Engineer: The target is human abasic site processing protein HMCES: CGRTSCHLPRDVLTRACAYQDRRGQQRLPEWRDPDKYCPSYNKSPQSNSPVLLSRLHFEKDADSSERIIAPMRWGLVPSWFKESDPSKLQFNTTNCRSDTVMEKRSFKVPLGKGRRCVVLADGFYEWQRCQGTNQRQPYFIYFPQIKTEKSGSIGAADSPENWEKVWDNWRLLTMAGIFDCWEPPEGGDVLYSYTIITVDSCKGLSDIHHRMPAILDGEEAVSKWLDFGEVSTQEALKLIHPTENITFHAVSSVVNNSRNNTPECLAPV

The starting nanobody, numbered sequentially rather than by an antibody scheme, is: EVQLVESGGRLVRTGGSLRLSCAASGFTFNSYAMGWFRQAPGKEREVVAAISWSGGRTWHADFVKGRFTISRDNAKNTVYLQMNSLKPEDTAVYYCAAKSYQFTDSPKEYDYWGQGTQVTVSS

The two are predicted to dock like this:
Amino acid sequence: CGRTSCHLPRDVLTRACAYQDRRGQQRLPEWRDPDKYCPSYNKSPQSNSPVLLSRLHFEKDADSSERIIAPMRWGLVPSWFKESDPSKLQFNTTNCRSDTVMEKRSFKVPLGKGRRCVVLADGFYEWQRCQGTNQRQPYFIYFPQIKTEKSGSIGAADSPENWEKVWDNWRLLTMAGIFDCWEPPEGGDVLYSYTIITVDSCKGLSDIHHRMPAILDGEEAVSKWLDFGEVSTQEALKLIHPTENITFHAVSSVVNNSRNNTPECLAPV
Amino acid sequence: EVQLVESGGRLVRTGGSLRLSCAASGFTFNSYAMGWFRQAPGKEREVVAAISWSGGRTWHADFVKGRFTISRDNAKNTVYLQMNSLKPEDTAVYYCAAKSYQFTDSPKEYDYWGQGTQVTVSS
Repeated sequence: CGRTSCHLPRDVLTRACAYQDRRGQQRLPEWRDPDKYCPSYNKSPQSNSPVLLSRLHFEKDADSSERIIAPMRWGLVPSWFKESDPSKLQFNTTNCRSDTVMEKRSFKVPLGKGRRCVVLADGFYEWQRCQGTNQRQPYFIYFPQIKTEKSGSIGAADSPENWEKVWDNWRLLTMAGIFDCWEPPEGGDVLYSYTIITVDSCKGLSDIHHRMPAILDGEEAVSKWLDFGEVSTQEALKLIHPTENITFHAVSSVVNNSRNNTPECLAPV
Repeated sequence: EVQLVESGGRLVRTGGSLRLSCAASGFTFNSYAMGWFRQAPGKEREVVAAISWSGGRTWHADFVKGRFTISRDNAKNTVYLQMNSLKPEDTAVYYCAAKSYQFTDSPKEYDYWGQGTQVTVSS
């Protein structure tokens, strides 16, 4: 998983993240650093994307079931990193394999501190390798959406009316992530950064790619992954598994260039 | 204070038509999905129709089979249910409900509810 779409305006995204705390009270997540949110149909590693995390990471004695939403850098920068420029990290932290997470210091240490987050997206892209050619077919992969009437044309370059018919009831993809906090050696703000946990692909995706993000399907899974105050690392890791509750469609090569930020990136072909 | 106030429920003959209205106040109406639910005596509350916050997407239960149409007017903070070809089994109290962002078929997930309006369909 190395490319996502996360394009909803901030106010729509916030409403899509409505949740209930442990007492059953309806809430919206509180933003940190909202100005760093850069919506795009085509997000790549090193860009900022919104994640959910427990309020307890920021406030002493906070209710650990309450959620913060914050943009974080995709590509975990370990707290022990010594260089001044995160782009000089000599290993890839875009993803973290679930089967080795407890063996890799870059992921084991922040996970042991309860630094779990939920990575938000409209969906993600994967490229299918076709045997006998160098060509790769991109797919847009996302949660199945509630069947509705008067459906719009996904990915059409178009009117506000069509956008509403596609996106105004969209179920956001929720992926399990780990984050860390890095203090630049020359000073400045703490850098928050994340990795997406991966698992073996479910049967439905295996013809596209052999790995998939660990998807948290439903509010119970999301709540347990986030709540490091009440849910241990060992219990949280039981939430990490493939899911068959996923759908996809082929898209054009427009998405291949990460500078393309248009609805065409996810339009079916 | 959040209020959802249904109106328009009355006695009608089988085959008749009726339009229900739900006036909303006390919250940002165009940020909420809206639903109509109904409950007959001794039965569970069930979803009849739902509409997205912008009005761009709708859903109707199979048992209303093109007879009912949900709509909304965000300028008037009002959601409607047009009920045609009414049957005696449509007799129930009809409730308006609001949910942040995405509508669902589960009453437990809705944040705000009206007091209901009675619809009675006579044979």

Analyst: Every structure and outcome here is predicted, and none is measured.

Engineer: Can the Asn30Ser+Ser31Thr+Trp59Tyr variant be expected to out-bind the starting nanobody?

Analyst: No, the prediction is that it probably falls short, so the start remains the current lead. In CDR1, position 30 has no lasting contact either way, and Thr31 rests against target Arg15 as serine does. In CDR2, either ring at 59 only grazes target Lys147 and Glu149. These contacts don't explain the decline.

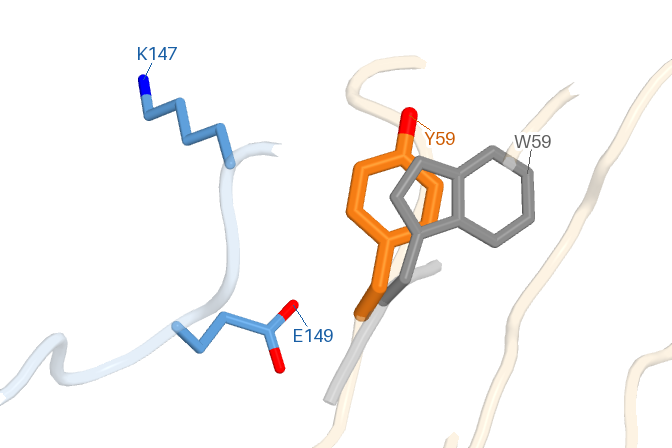
Trp59Tyr near target Lys147 and Glu149, with the old side chain gray, the new one orange and target residues blue. These views use one predicted model apiece and draw its polar contacts as dashes; only those that persist from model to model count as bonds in the text.

Engineer: Can you tell me whether Tyr101Phe+Thr104Tyr damages the interface?

Analyst: Yes, predicted binding suffers badly, and both substitutions are dropped. In CDR3, Tyr101 lies against target Arg15, Ala16 and Trp170 and hydrogen-bonds to the backbone of Trp167 and Trp170, while binder Thr104 has no stable contact. The variant cannot be placed reliably. Losing the hydroxyl at 101 or adding bulk at 104 could each be responsible.

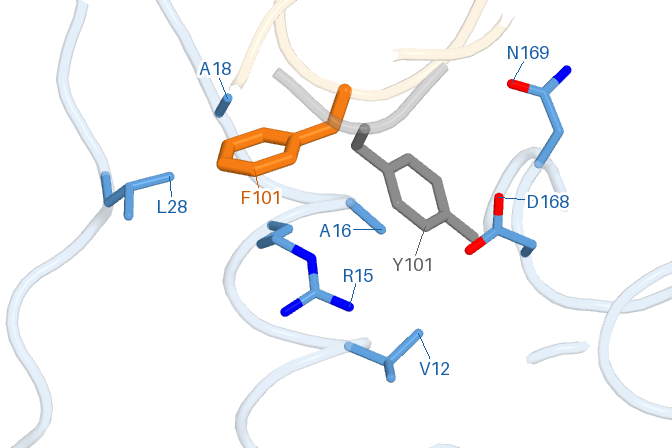
Tyr101Phe among target residues including Arg15, Ala16, Asp168 and Asn169.

Engineer: Evaluate the effect of Trp59Tyr alone on affinity.

Analyst: Computed affinity probably decreases, so tryptophan stays. It merely brushes target Lys147 and Glu149, yet with tyrosine the binder's placement becomes uncertain. Such light contacts offer no clear reason.

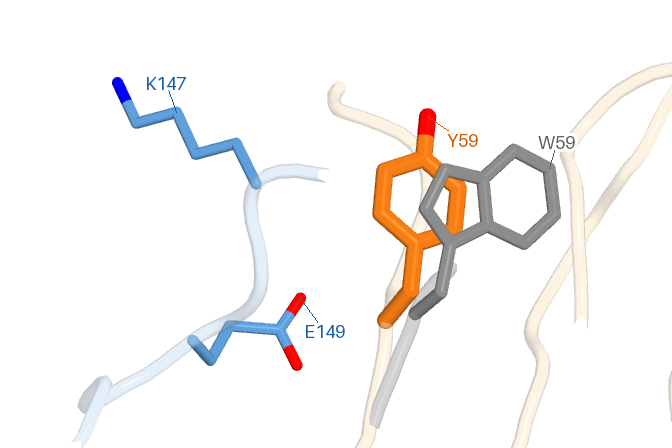
Trp59Tyr beside target Lys147 and Glu149.

Engineer: True or false: Ser52Tyr+Gly56Lys+Arg57Ser weakens predicted binding.

Analyst: False, it is predicted to bind far more strongly and becomes the current lead. All three substitutions sit in CDR2. Where Ser52 hydrogen-bonds to target Asp168, Tyr52 bonds to that residue's backbone and packs against both it and Asn169. Binder Lys56 trades glycine's backbone bond to target Asp168 for a salt bridge with Glu164. Binder Ser57 gives up arginine's bonds to target Thr148, Ser151, Lys165 and Val166, and hardly reaches the surface.

The binder also shifts. Its Trp59 now meets target Ile146 and its Tyr101 reaches target Ala18 and Leu28, while its Trp53 and Ser54 lose their bonds to target Asp168. New nonpolar packing may outweigh the lost hydrogen bonds, but this design isolates no single substitution.

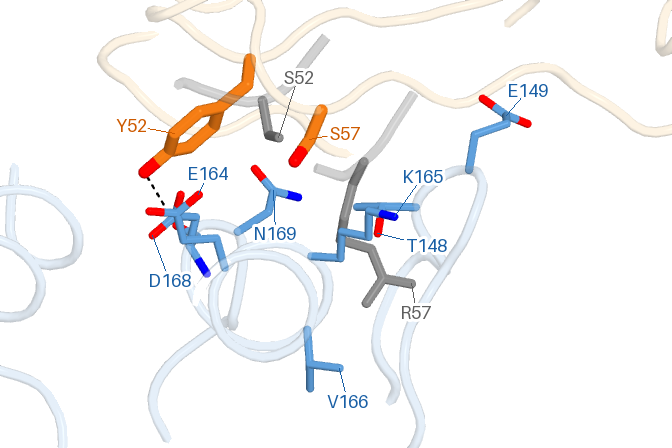
Arg57Ser and Ser52Tyr with target residues including Thr148, Lys165, Asp168 and Asn169.

Engineer: Can the reversion Lys56Gly beat the current lead in predicted binding?

Analyst: No, they tie in the predictions, and Lys56 stays. Glycine loses the salt bridge to target Glu164, while binder Phe103 and Asp111 gain contact with target Thr148 and Gln26, respectively. The bridge seems dispensable, which points to positions 52 and 57 for the previous gain.

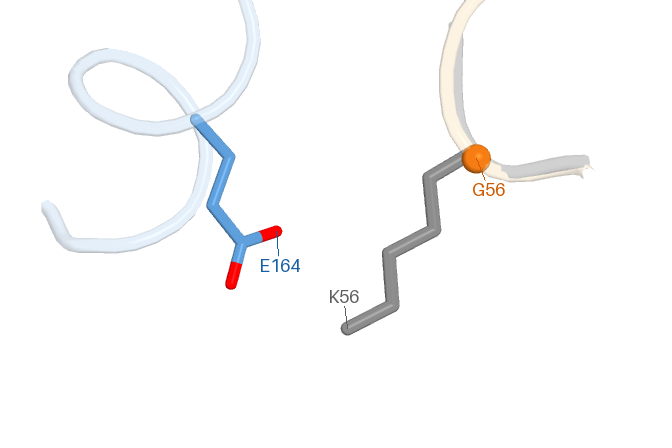
Lys56Gly beside target Glu164.

Engineer: Does Ser54Arg damage the interface?

Analyst: Yes, modelled binding suffers, so serine is kept. Ser54 in CDR2 has no regular partner, whereas arginine forms salt bridges with target Glu164 and Asp168. The contacts alone don't explain the loss. Possibly the bridges fail to repay the cost of immobilizing a long, charged side chain and stripping away its water.

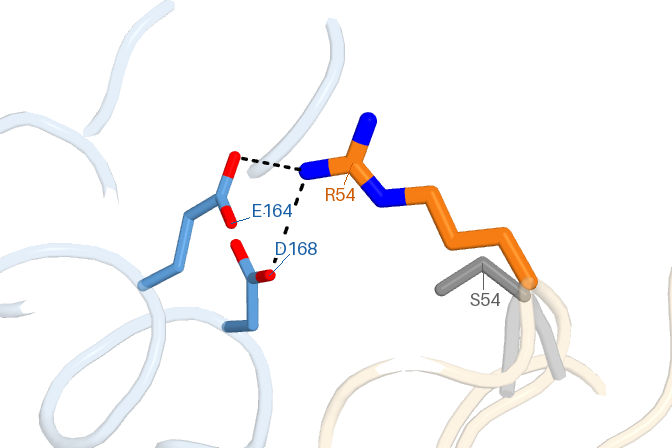
Ser54Arg beside target Glu164 and Asp168.

Engineer: Evaluate what Ser57Ile+Trp59His does to affinity.

Analyst: Predicted affinity increases, making this the current lead. Binder Ser57 only skims target Glu164 and Lys165, but isoleucine settles against target Thr148 and Asp168. Binder His59 preserves tryptophan's packing against target Ile146 and its hydrogen bond to the Lys147 backbone. Elsewhere, binder Phe103 picks up target Thr148, and binder Asp111 meets target Gln20. The branched side chain at 57 plausibly fills space better, though the two substitutions aren't separated.

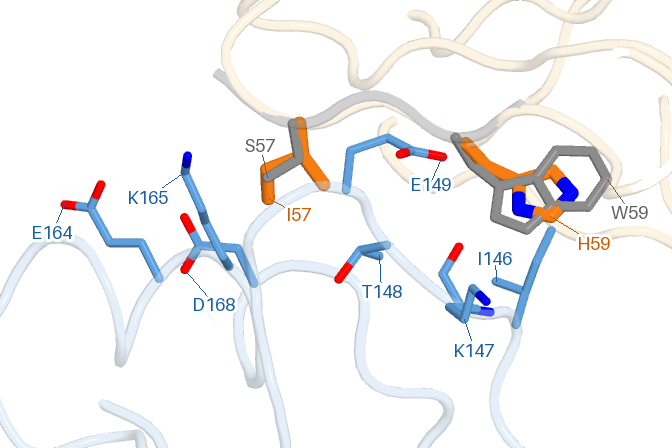
Trp59His and Ser57Ile with target residues including Ile146, Lys147, Thr148 and Asp168.

Engineer: True or false: Thr104Tyr+Ser106Arg makes a weaker binder in the predictions.

Analyst: True, it is predicted to be far weaker, and the pair is discarded. In the current lead's CDR3, Thr104 just grazes target Ile146, and binder Ser106 has no persistent contact. The variant has no dependable placement. Thr104Tyr now appears in two large losses, which makes it a suspect.

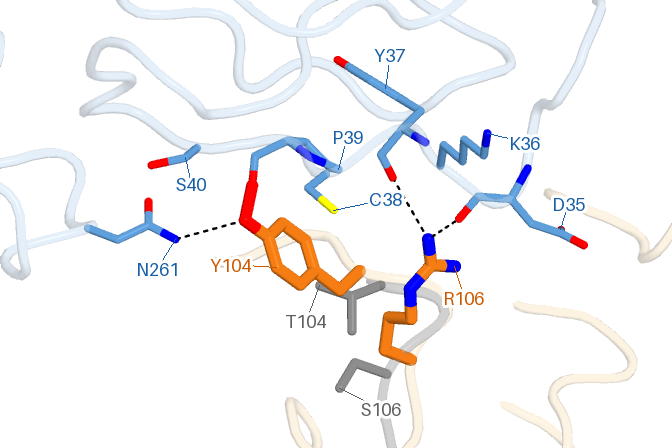
Thr104Tyr+Ser106Arg, with the old binder laid onto the new pose, near target residues including Asp35, Tyr37 and Asn261.

Engineer: Can Tyr52Ser+Thr58Glu be expected to out-bind the current lead?

Analyst: No, its predicted binding falls far short, and neither substitution is kept. Binder Tyr52 lies against target Asp168 and Asn169, and binder Thr58 pairs backbone to backbone with target Glu149. No trustworthy arrangement emerges for the variant. Removing the ring probably costs packing, and glutamate may be repelled by target Glu149, but their shares are unknown.

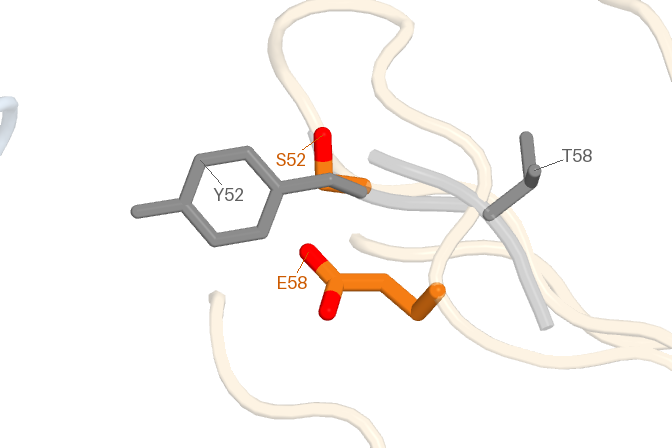
Tyr52Ser+Thr58Glu, with the old binder laid onto the new pose.

Engineer: Would Ser106Arg by itself harm the interface?

Analyst: No, it slightly benefits predicted binding and gives the new current lead. Where serine has no steady partner, Arg106 forms a salt bridge with target Asp217. It also approaches the like charge of target Arg171, which may limit the gain. This points further toward Thr104Tyr as the problem in their earlier pairing.

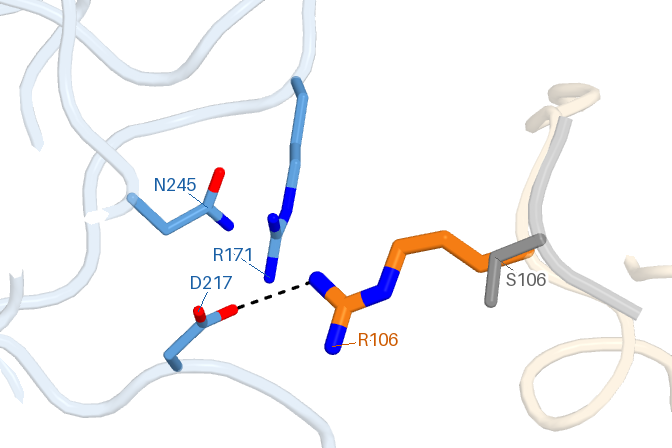
Ser106Arg near target Arg171, Asp217 and Asn245.

Engineer: Assess the effect of Ser100Pro+Phe103Met on affinity.

Analyst: There is no discernible effect on computed affinity, so the current lead stands. In CDR3, Pro100 loses serine's hydrogen bond to target Gln26 but packs against Gln26 and Ala18. Binder Met103 loses phenylalanine's contact with target Ile146 and Thr148, while still touching Asn169 and bonding to it through its own backbone. The changes may be individually mild or may offset each other.

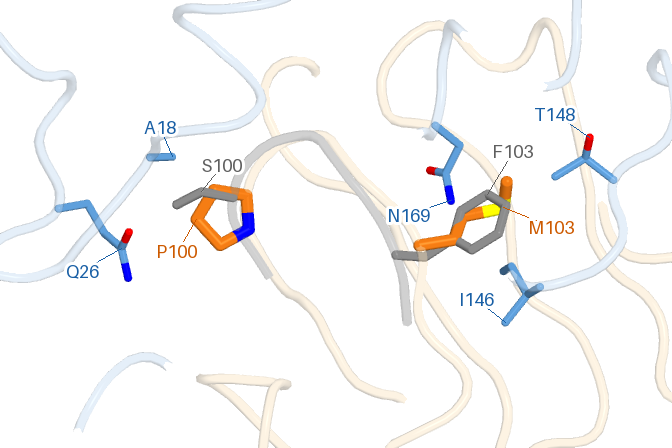
Phe103Met and Ser100Pro with target Ala18, Gln26, Ile146, Thr148 and Asn169.

Engineer: True or false: Thr104Tyr+Glu109Asp weakens modelled binding.

Analyst: True, modelled binding becomes much weaker, and both are set aside. In CDR3, Thr104 and Glu109 only brush target Ile146 and Arg171, respectively, and the variant's position is unresolved. All three designs carrying Tyr104 fare very poorly, suggesting that a large ring doesn't fit there or disturbs the loop, although each includes another substitution.

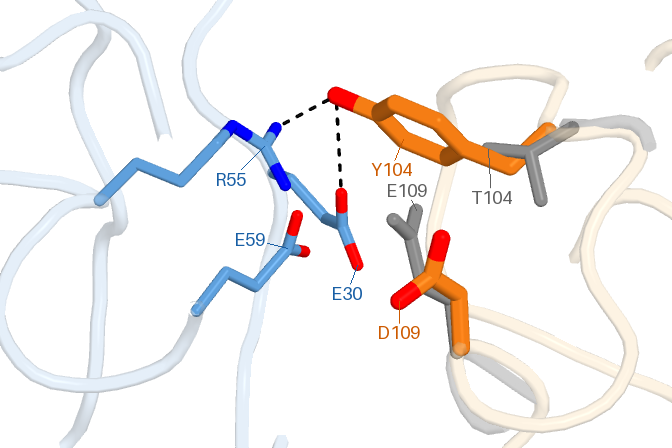
Thr104Tyr+Glu109Asp, with the old binder laid onto the new pose, near target Glu30, Arg55 and Glu59.

Engineer: Can Lys56Gly+Phe103Met surpass the current lead in predicted affinity?

Analyst: No, the prediction is a tie, and nothing is carried forward. By now binder Lys56 bonds backbone to backbone with target Ser151, which glycine does too. Binder Met103 here retains phenylalanine's contacts with target Ile146, Thr148 and Asn169, including the backbone hydrogen bond. A flexible hydrophobic side chain apparently can stand in for the ring.

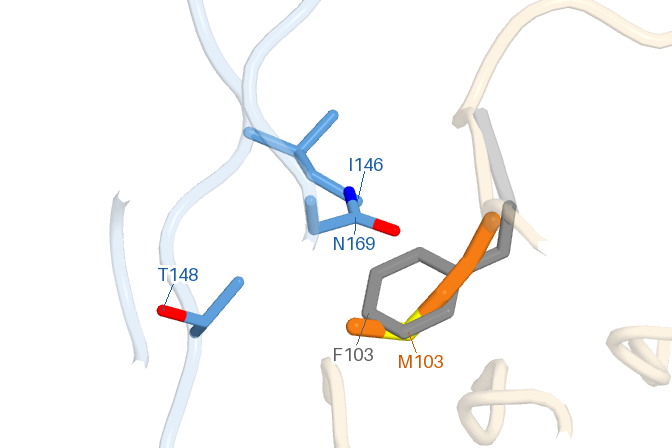
Phe103Met beside target Ile146, Thr148 and Asn169.

Engineer: Can you say whether His59Tyr+Phe103Met damages the interface?

Analyst: No, binding is expected to hold, and the current lead is unchanged. Binder Tyr59 still rests on target Ile146 but lacks histidine's bond to the Lys147 backbone, and binder Met103 keeps only target Asn169. At target Glu149, binder His60 loses a backbone bond while binder Lys65 gains a salt bridge, which may compensate.

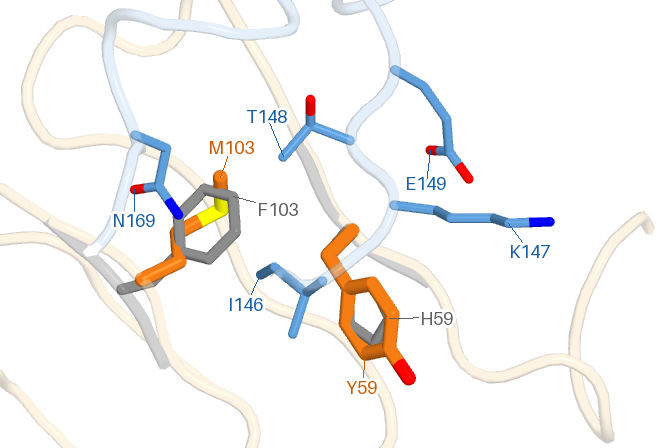
Phe103Met and His59Tyr with target Ile146, Lys147, Thr148, Glu149 and Asn169.

Engineer: Evaluate how His59Gln affects affinity.

Analyst: Predicted affinity decreases sharply, so histidine stays. Its contacts with target Ile146 and Lys147 give way to a complex too uncertain to interpret. Glutamine can hydrogen-bond but has no ring, whereas the preceding tyrosine design holds up without that bond. A flat ring against target Ile146 therefore seems to matter more.

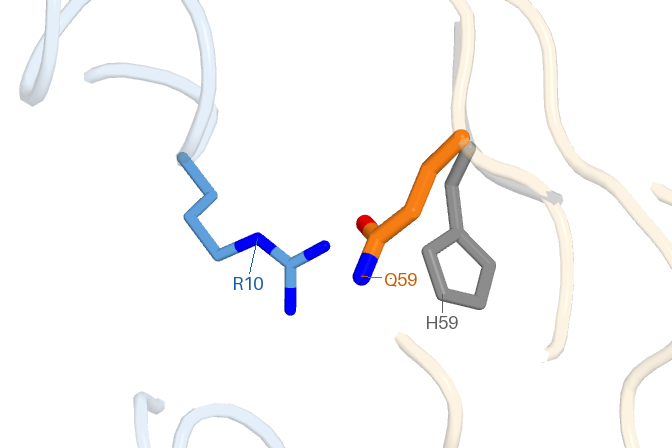
His59Gln, with the old binder laid onto the new pose, near target Arg10.

Engineer: Which design is best overall?

Analyst: It is Ser52Tyr+Gly56Lys+Arg57Ile+Trp59His+Ser106Arg, which has a confidently modelled interface and is predicted to bind far better than the start: EVQLVESGGRLVRTGGSLRLSCAASGFTFNSYAMGWFRQAPGKEREVVAAIYWSGKITHHADFVKGRFTISRDNAKNTVYLQMNSLKPEDTAVYYCAAKSYQFTDRPKEYDYWGQGTQVTVSS

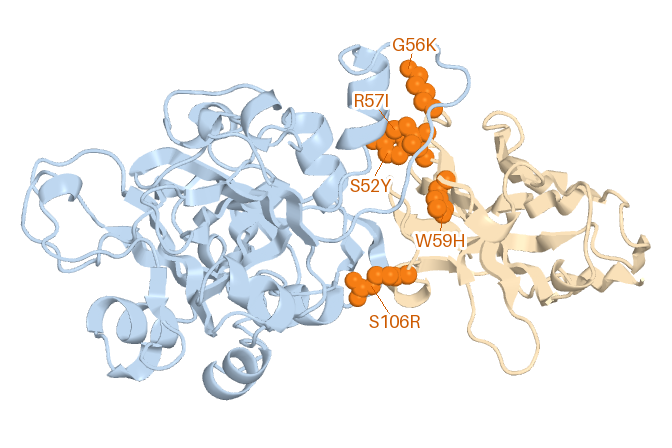
The final complex, with the target pale blue, the binder pale orange and side chains that differ from the start as orange spheres.

Engineer: What does this target want from a binder?

Analyst: The predictions favor aromatic and hydrophobic packing, supported by backbone hydrogen bonds, along target Ile146 to Glu149 and at Asp168 and Asn169. In CDR2, that means tyrosine at 52, isoleucine at 57 and a ring at 59. Histidine serves there, and tyrosine is tolerated in a later design despite a probable cost in the starting one. Binder Thr58 and His60 hold target Glu149, while binder position 56 accepts lysine or glycine.

In CDR3, they favor keeping Tyr101 against target Arg15, Ala18 and Leu28, with phenylalanine or methionine at binder position 103. Arginine at 106 adds a little, apparently through target Asp217.

They argue against glutamine at 59, against arginine at 54 despite its salt bridges, and against Tyr52Ser+Thr58Glu. On the evidence of paired substitutions, tyrosine at 104 is also best avoided.